Designing a minibinder against a YtkA-like domain-containing protein

The target was a YtkA-like domain-containing protein from Silvibacterium bohemicum.

Target sequence: MVNASLLLLAEALAMTACHRTRPIDDAGISIQQRITPQPPRVGPASVAIQLSDAAARPVEAVRITVEADMSHPGMSPVFAEARKEKPGDYLATLNLNMGGDWVVLTHVELPGGKKLERQMDLRGVASR

Starting binder sequence: MEWLEDYPEEFQEFALDRRRRYRRVNPDFELTKEFLIETLIAYIENAADPGEKEKYERFLRLLQ

Modelled complex:
């Protein structure tokens, strides 16, 4: 009897089923983010943002704003508007003006007024 | 945080959301009125939506 093999196959199928449902969150939109350079350091940083739906098709946003907040009290947030590079692909440039820990919050406004947010944590941004 | 309890619920939700974000990176982060004032000034300057701008202006008035 192949009970152990069936259990392994069942686990693989469950992982596959979970994987297929992962591209759909509560909003039905996948937001992927990448910052460059890696590791980040003081100065300009590029945030690449990809929006896609459950079918992995590109999603158009009305507006995308990237906010970066420093961990130091009394410092104002840094803002950048993302520009569309192609359908579903956006790019923003931040000026990381201090070394240290940053919180990066991407604000996405979709057609119809729905708004999404995704946080990226930057620890130990290097001074030059 | 006890100082926050004296404010309207909508503002409390905003402030606690800001604290949660920073505490993910720095668990010892302490939210202050000065931090929120600076954040709100920046949000007002960068708001594209008039309704959101008016909301942040209302929050800022609570702290002044």
């Amino acid at each position: 009897m192949v009970n152990a093999s069936l259990l392994l196959l069942a686990e693989a199928l469950a992982m596959t089923a979970c994987h297929r449902t992962r591209p759909i969150d509560d909003a039905g939109i996948s937001i992927q983010q990448r910052i460059t350079p890696q590791p980040p350091r003081v100065g300009p940083a590029s945030v690449a943002i990809q929006l896609s739906d459950a079918a992995a098709r590109p999603v158009e946003a009305v507006r995308i704003t990237v906010e970066a907040d420093m961990s130091h009290p009394g410092m104002s947030p840094v803002f950048a508007e993302a520009r569309k590079e192609k359908p579903g692909d956006y790019l923003a440039t931040l000026n990381l003006n201090m070394g240290g820990d940053w919180v990066v919050l991407t604000h996405v406004e979709l057609p119809g007024g729905k708004k999404l947010e995704r946080q990226m944590d930057l620890r130990g941004v290097a001074s030059r | 945080m006890e100082w926050l309890e004296d404010y309207p619920e909508e503002f409390q939700e905003f402030a606690l959301d800001r604290r949660r974000r920073y505490r993910r990176v720095n668990p010892d982060f302490e939210l202050t009125k000065e931090f929120l004032i600076e954040t709100l000034i920046a949000y007002i300057e960068n708001a594209a939506d008039p309704g959101e701008k008016e909301k942040y202006e209302r929050f800022l008035r609570l702290l002044q």

All structures and outcomes here are computed predictions, and none was checked by experiment.

1. Predicted binding by the R24S variant surpassed that of the starting design. In the binder's second helix, arginine had lain against target Q119 and formed a salt bridge with D121. Serine hydrogen-bonded to D121 instead and kept the backbone hydrogen bond to R123, suggesting that a small polar group sufficed. R24S entered the baseline.

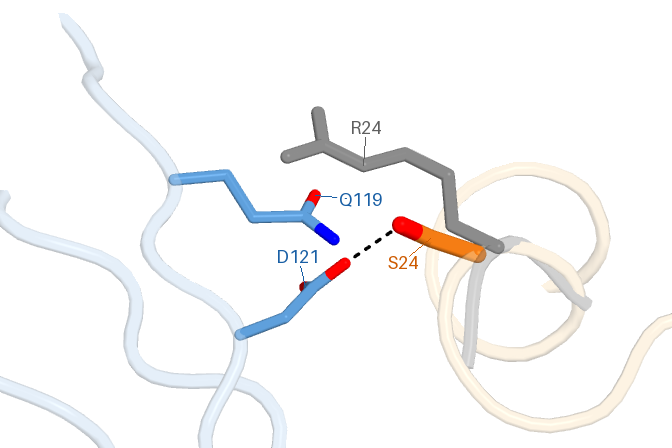
R24S near target Q119 and D121, with the old side chain gray, the new one orange and target residues blue. These views use one predicted model apiece and draw its polar contacts as dashes; the description keeps to bonds found in a majority of the models.

2. With R21Y and S24D installed, the binder was predicted to be far inferior. No reliable binding arrangement emerged. The pair removed binder R21's salt bridge to target E117 and may have set aspartate against the like-charged D121, but neither change could be blamed alone.

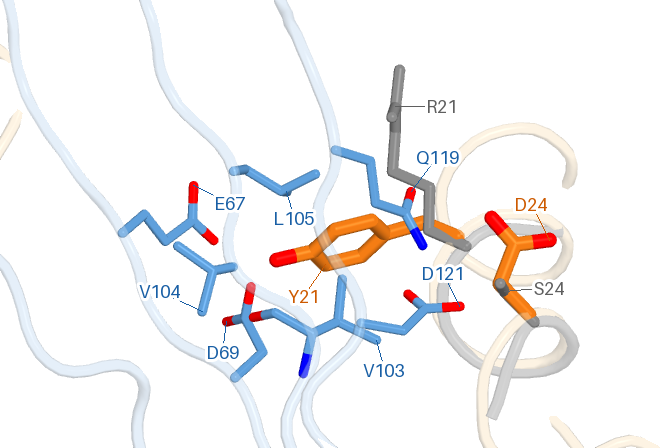
R21Y and S24D overlaid on the earlier pose, near target V103, L105, Q119 and D121.

3. In the model, A48L left the binder holding the target about as tightly. This loop alanine had only grazed target R63. Leucine reached T65, F79 and H107 and gained a backbone hydrogen bond to R63, but binder E52 lost its salt bridge to target K115, perhaps offsetting the gain. Alanine stayed.

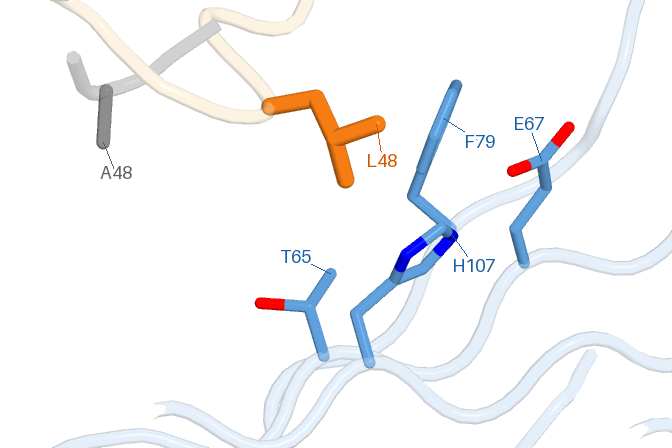
A48L near target T65, F79 and H107, with the old binder overlaid on the new pose.

4. The combination of R18H, S24Y and N26L was classed as sharply reducing predicted affinity. The model could not place this variant with confidence. Losing binder R18's salt bridges to target E67 and D69, or crowding the serine's site, might have contributed. None of the changes was kept.

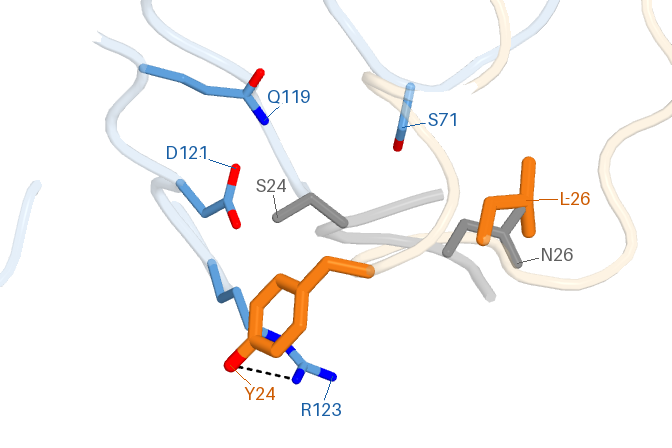
S24Y and N26L near target S71, Q119, D121 and R123.

5. Computed binding by the R21I variant exceeded that of the baseline. The second-helix arginine had touched target L105, with a salt bridge to E117 and a hydrogen bond to Q119. Isoleucine gave up those polar bonds and nestled against V103, L105 and Q119. This hydrophobic stretch of sheet apparently preferred a branched, nonpolar partner. R21I was carried forward.

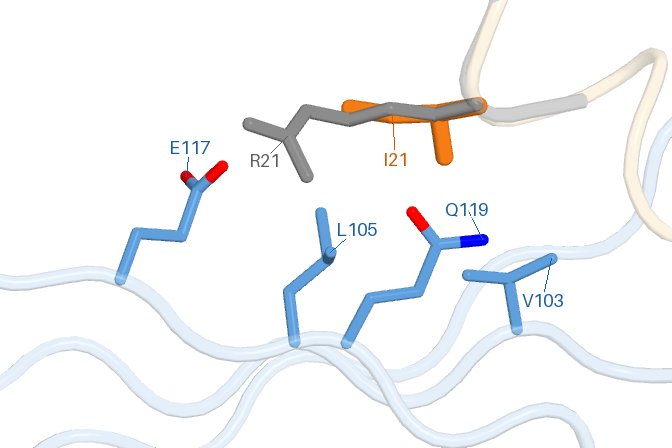
R21I near target V103, L105, E117 and Q119.

6. With A47F and A48D in the loop, the model gave a superior binder. Alanine 47 had made no lasting contact, whereas phenylalanine covered target T65, F79 and H107. Aspartate 48 added a salt bridge to target R63, which alanine had merely touched. Ring packing and charge pairing were both plausible contributors, and the changes joined the baseline together.

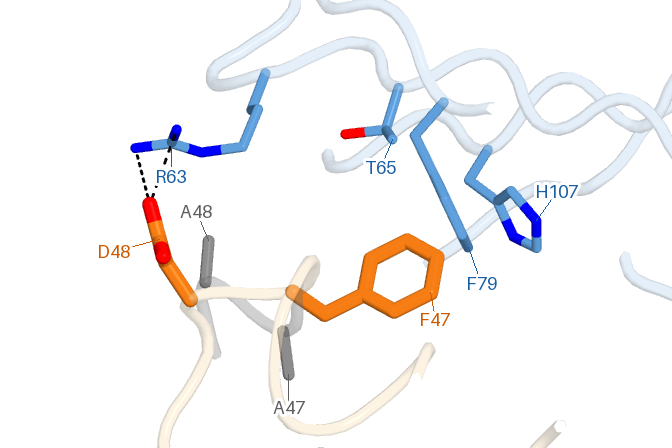
A47F and A48D near target R63, T65, F79 and H107, with the old binder overlaid on the new pose.

7. N46Y probably left the binder gripping less tightly, according to the prediction. The third-helix asparagine had rested on target F79. Tyrosine also reached T65 and hydrogen-bonded to E81, but binder A42 lost contact with F79 and binder D48 lost its packing against R63. The large ring may have unsettled its neighbors, and it was dropped.

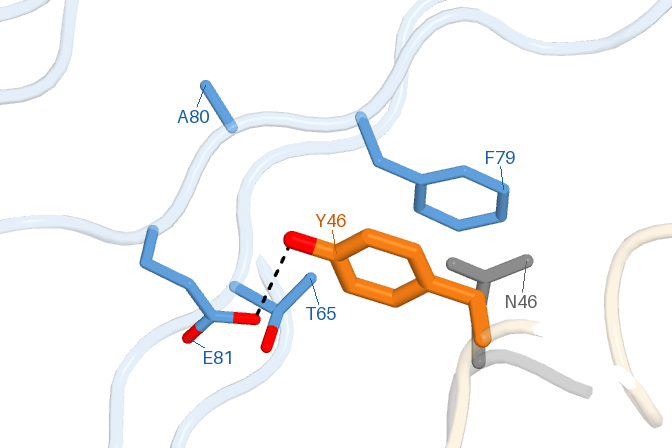
N46Y near target T65, F79 and E81.

8. N46F fell into the class of changes that greatly lowered predicted affinity. Phenylalanine retained asparagine's contact with target F79 and added T65. Those contacts did not explain so large a loss, although a six-membered ring again seemed a poor fit. The baseline stood.

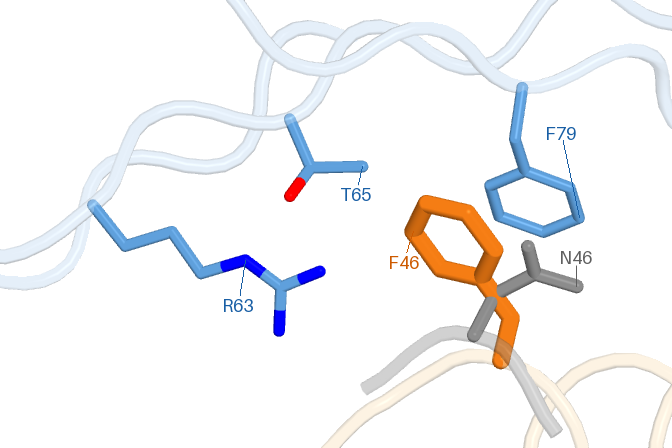
N46F near target R63, T65 and F79.

9. Modelled binding by the R23Q, V25L and N46Y variant trailed that of the baseline. Binder position 23 stayed clear of the target. Leucine 25 kept valine's contacts with target D101, V103 and D121 and added W102 and a backbone hydrogen bond to R123. However, the packing losses of step 7 recurred, making tyrosine the likely liability. All were discarded.

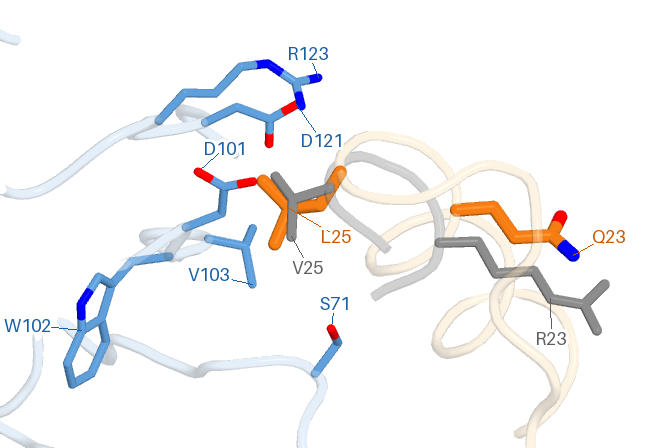
V25L and R23Q, with target D101, W102, V103, D121 and R123.

10. With D49E installed, the binder was expected to be equivalent. Either acid in this loop formed a salt bridge with target K115 while sitting near the like-charged E109. Glutamate also touched E109, but the balance of charges was unchanged. Aspartate remained.

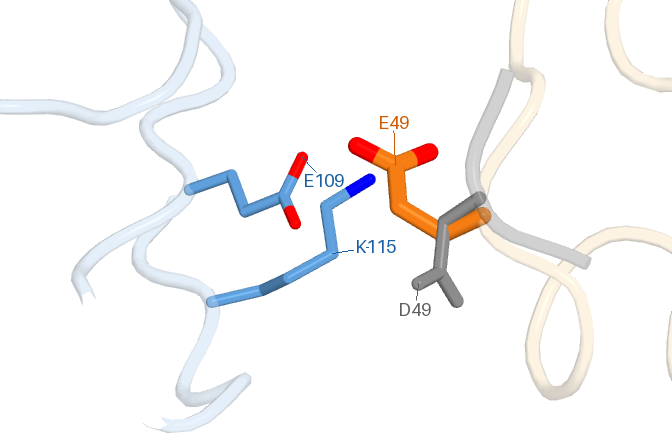
D49E near target E109 and K115.

11. Together, S24Q and A42R left the binder with a much weaker predicted hold. Glutamine lost serine's hydrogen bond to target D121. In the third helix, alanine 42 had fitted against target P77 and F79, whereas arginine touched only P77. Either site may have needed a small residue, and neither change was retained.

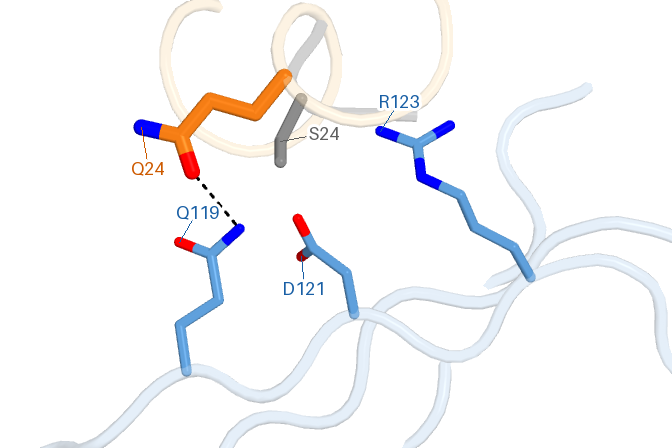
S24Q near target Q119, D121 and R123.

12. E13I was classed as neutral for predicted affinity. Neither side chain at this second-helix position contacted the target consistently, so the added hydrophobic surface presumably had nothing to cover. The baseline was unchanged.

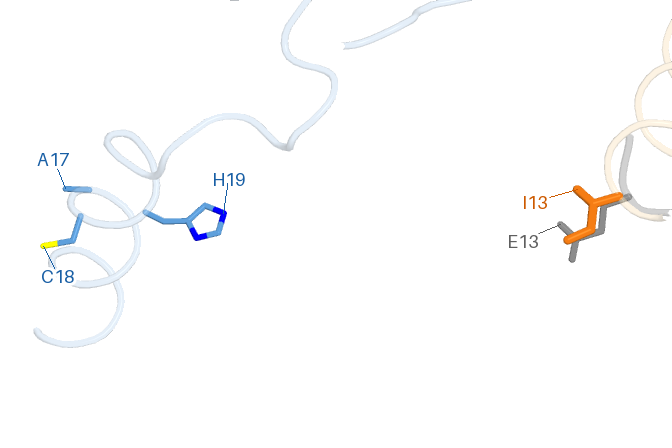
E13I, with target A17, C18 and H19.

13. Predicted binding by the V25I, E38N and I41T variant surpassed that of the baseline. Isoleucine 25 added target W102 to valine's contacts, and binder Y22 settled against target M70 and V103. In the third helix, N38 only brushed the target's G74 to P77 loop, and position 41 remained out of contact. Fuller packing around V103 was a plausible cause, though V25I was never tried alone. All were adopted.

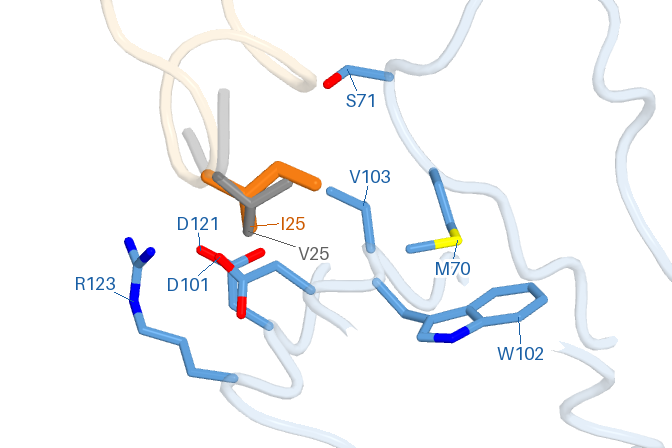
V25I near target M70, D101, W102, V103 and D121.

14. With I21E and D48S installed, the model gave a much poorer binder. Glutamate lost isoleucine's contact with target V103 and approached the like-charged E117. Serine reduced the salt bridge with target R63 to a hydrogen bond. Either could have hurt, and both were set aside.

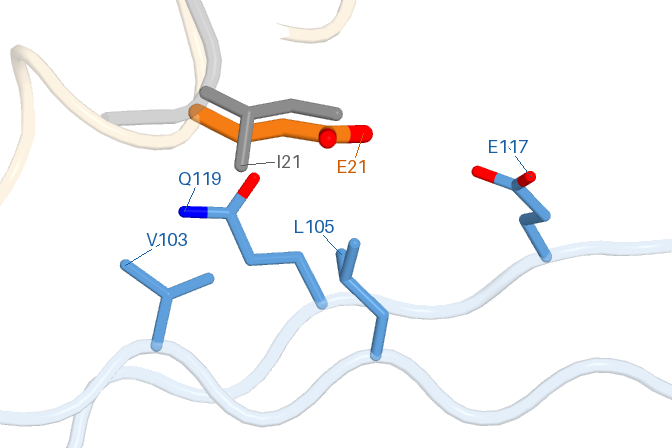
I21E near target V103, L105, E117 and Q119.

15. I25E with D48N probably left the binder far more loosely bound, the model indicated. Glutamate hydrogen-bonded to target S71 but lost W102 and D121 and sat near the negative D101. Binder Y22 also came away from target M70 and V103. Asparagine still touched target R63 but could form no salt bridge. As in step 14, the effects could not be separated, and the baseline held.

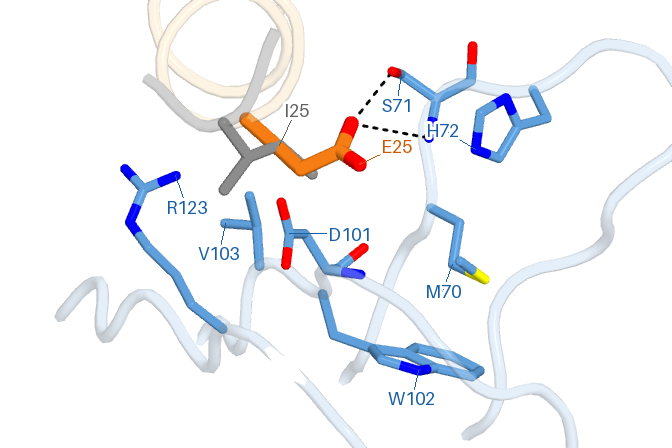
I25E near target S71, D101, W102 and V103.

16. The predicted classification for N46H was affinity-neutral. Histidine kept asparagine's contact with target F79 and added a backbone hydrogen bond to R63. Its smaller, polar ring seemed easier to accommodate than tyrosine or phenylalanine, but it was not adopted.

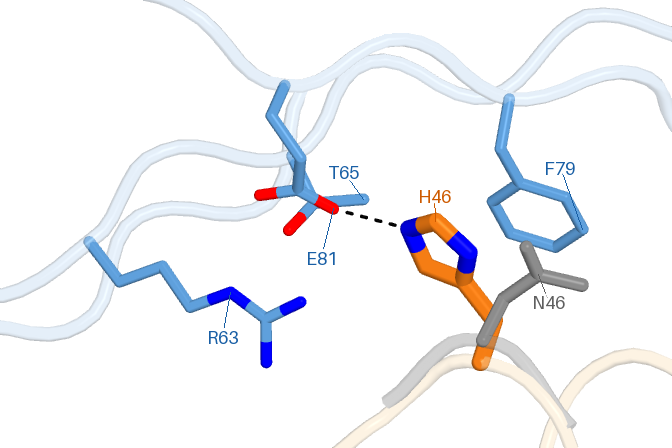
N46H near target R63, T65, F79 and E81.

17. Computed binding by the E5K, N46H and E57R variant resembled that of the baseline. Histidine behaved as in step 16. The charge reversals, in the binder's first and fourth helices, made no stable target contact, which probably explained their lack of effect. Nothing was carried forward.

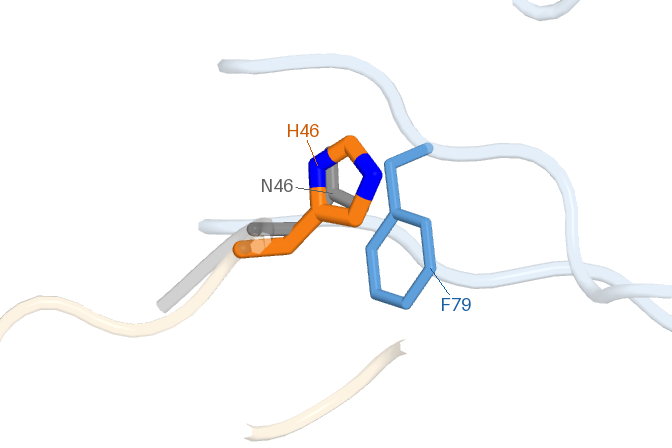
N46H beside target F79.

18. With F35Q installed, the binder was predicted to be comparable. The third-helix phenylalanine had skimmed target D69 and M70, and glutamine lay just as lightly near S71, H72 and P73. Binder R18 traded its salt bridge with target E117 for bridges to E67 and D69, without evident benefit. Phenylalanine stayed.

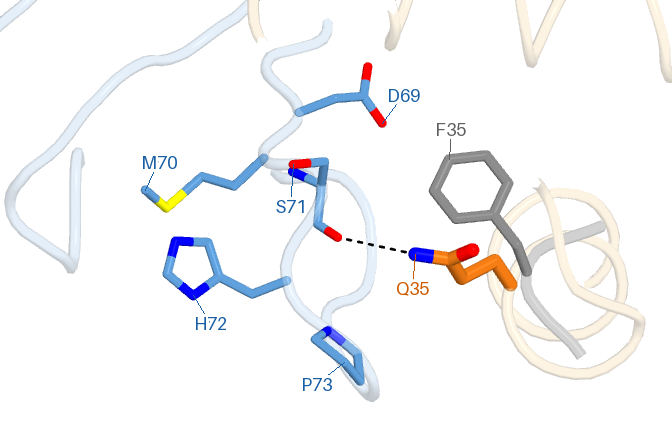
F35Q near target D69, M70, S71, H72 and P73.

The best design came from step 13 and carried R21I, R24S, V25I, E38N, I41T, A47F and A48D. It was predicted to bind far better than the starting design, with a confidently modelled interface.

Final binder sequence: MEWLEDYPEEFQEFALDRRRIYRSINPDFELTKEFLINTLTAYIENFDDPGEKEKYERFLRLLQ

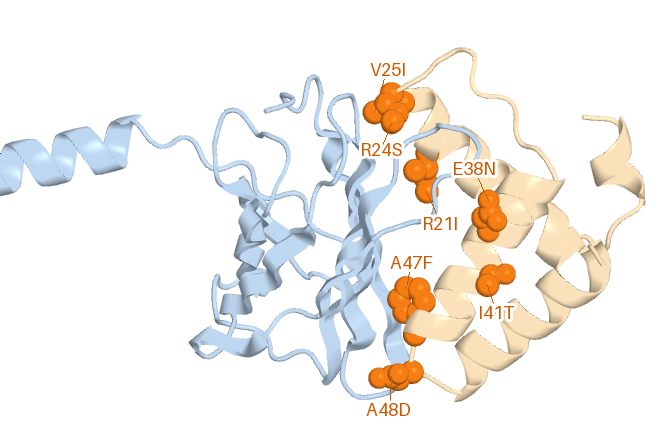
The final complex, with the target pale blue, the binder pale orange and side chains that differ from the start as orange spheres.

The predictions favored covering the target's exposed sheet with nonpolar side chains and placing polar groups around them. On one side, that meant branched hydrophobic residues at binder positions 21 and 25, over target V103, L105 and W102, with a small hydrogen-bonding residue at 24 facing D121. On the other, they favored an aromatic ring at 47 against target T65, F79 and H107, together with an acid at 48 for R63. Either acid served at 49 for target K115. Binder Y22, A42 and Y43 completed the packing, though neither tyrosine was varied.

The clearest thing to avoid was phenylalanine or tyrosine at binder position 46, where asparagine or histidine was tolerated. Acids at 21, 24 or 25, larger residues at 24 or 42, and a neutral replacement for D48 also appeared in poorly predicted designs, but only alongside other changes, so those warnings were less certain.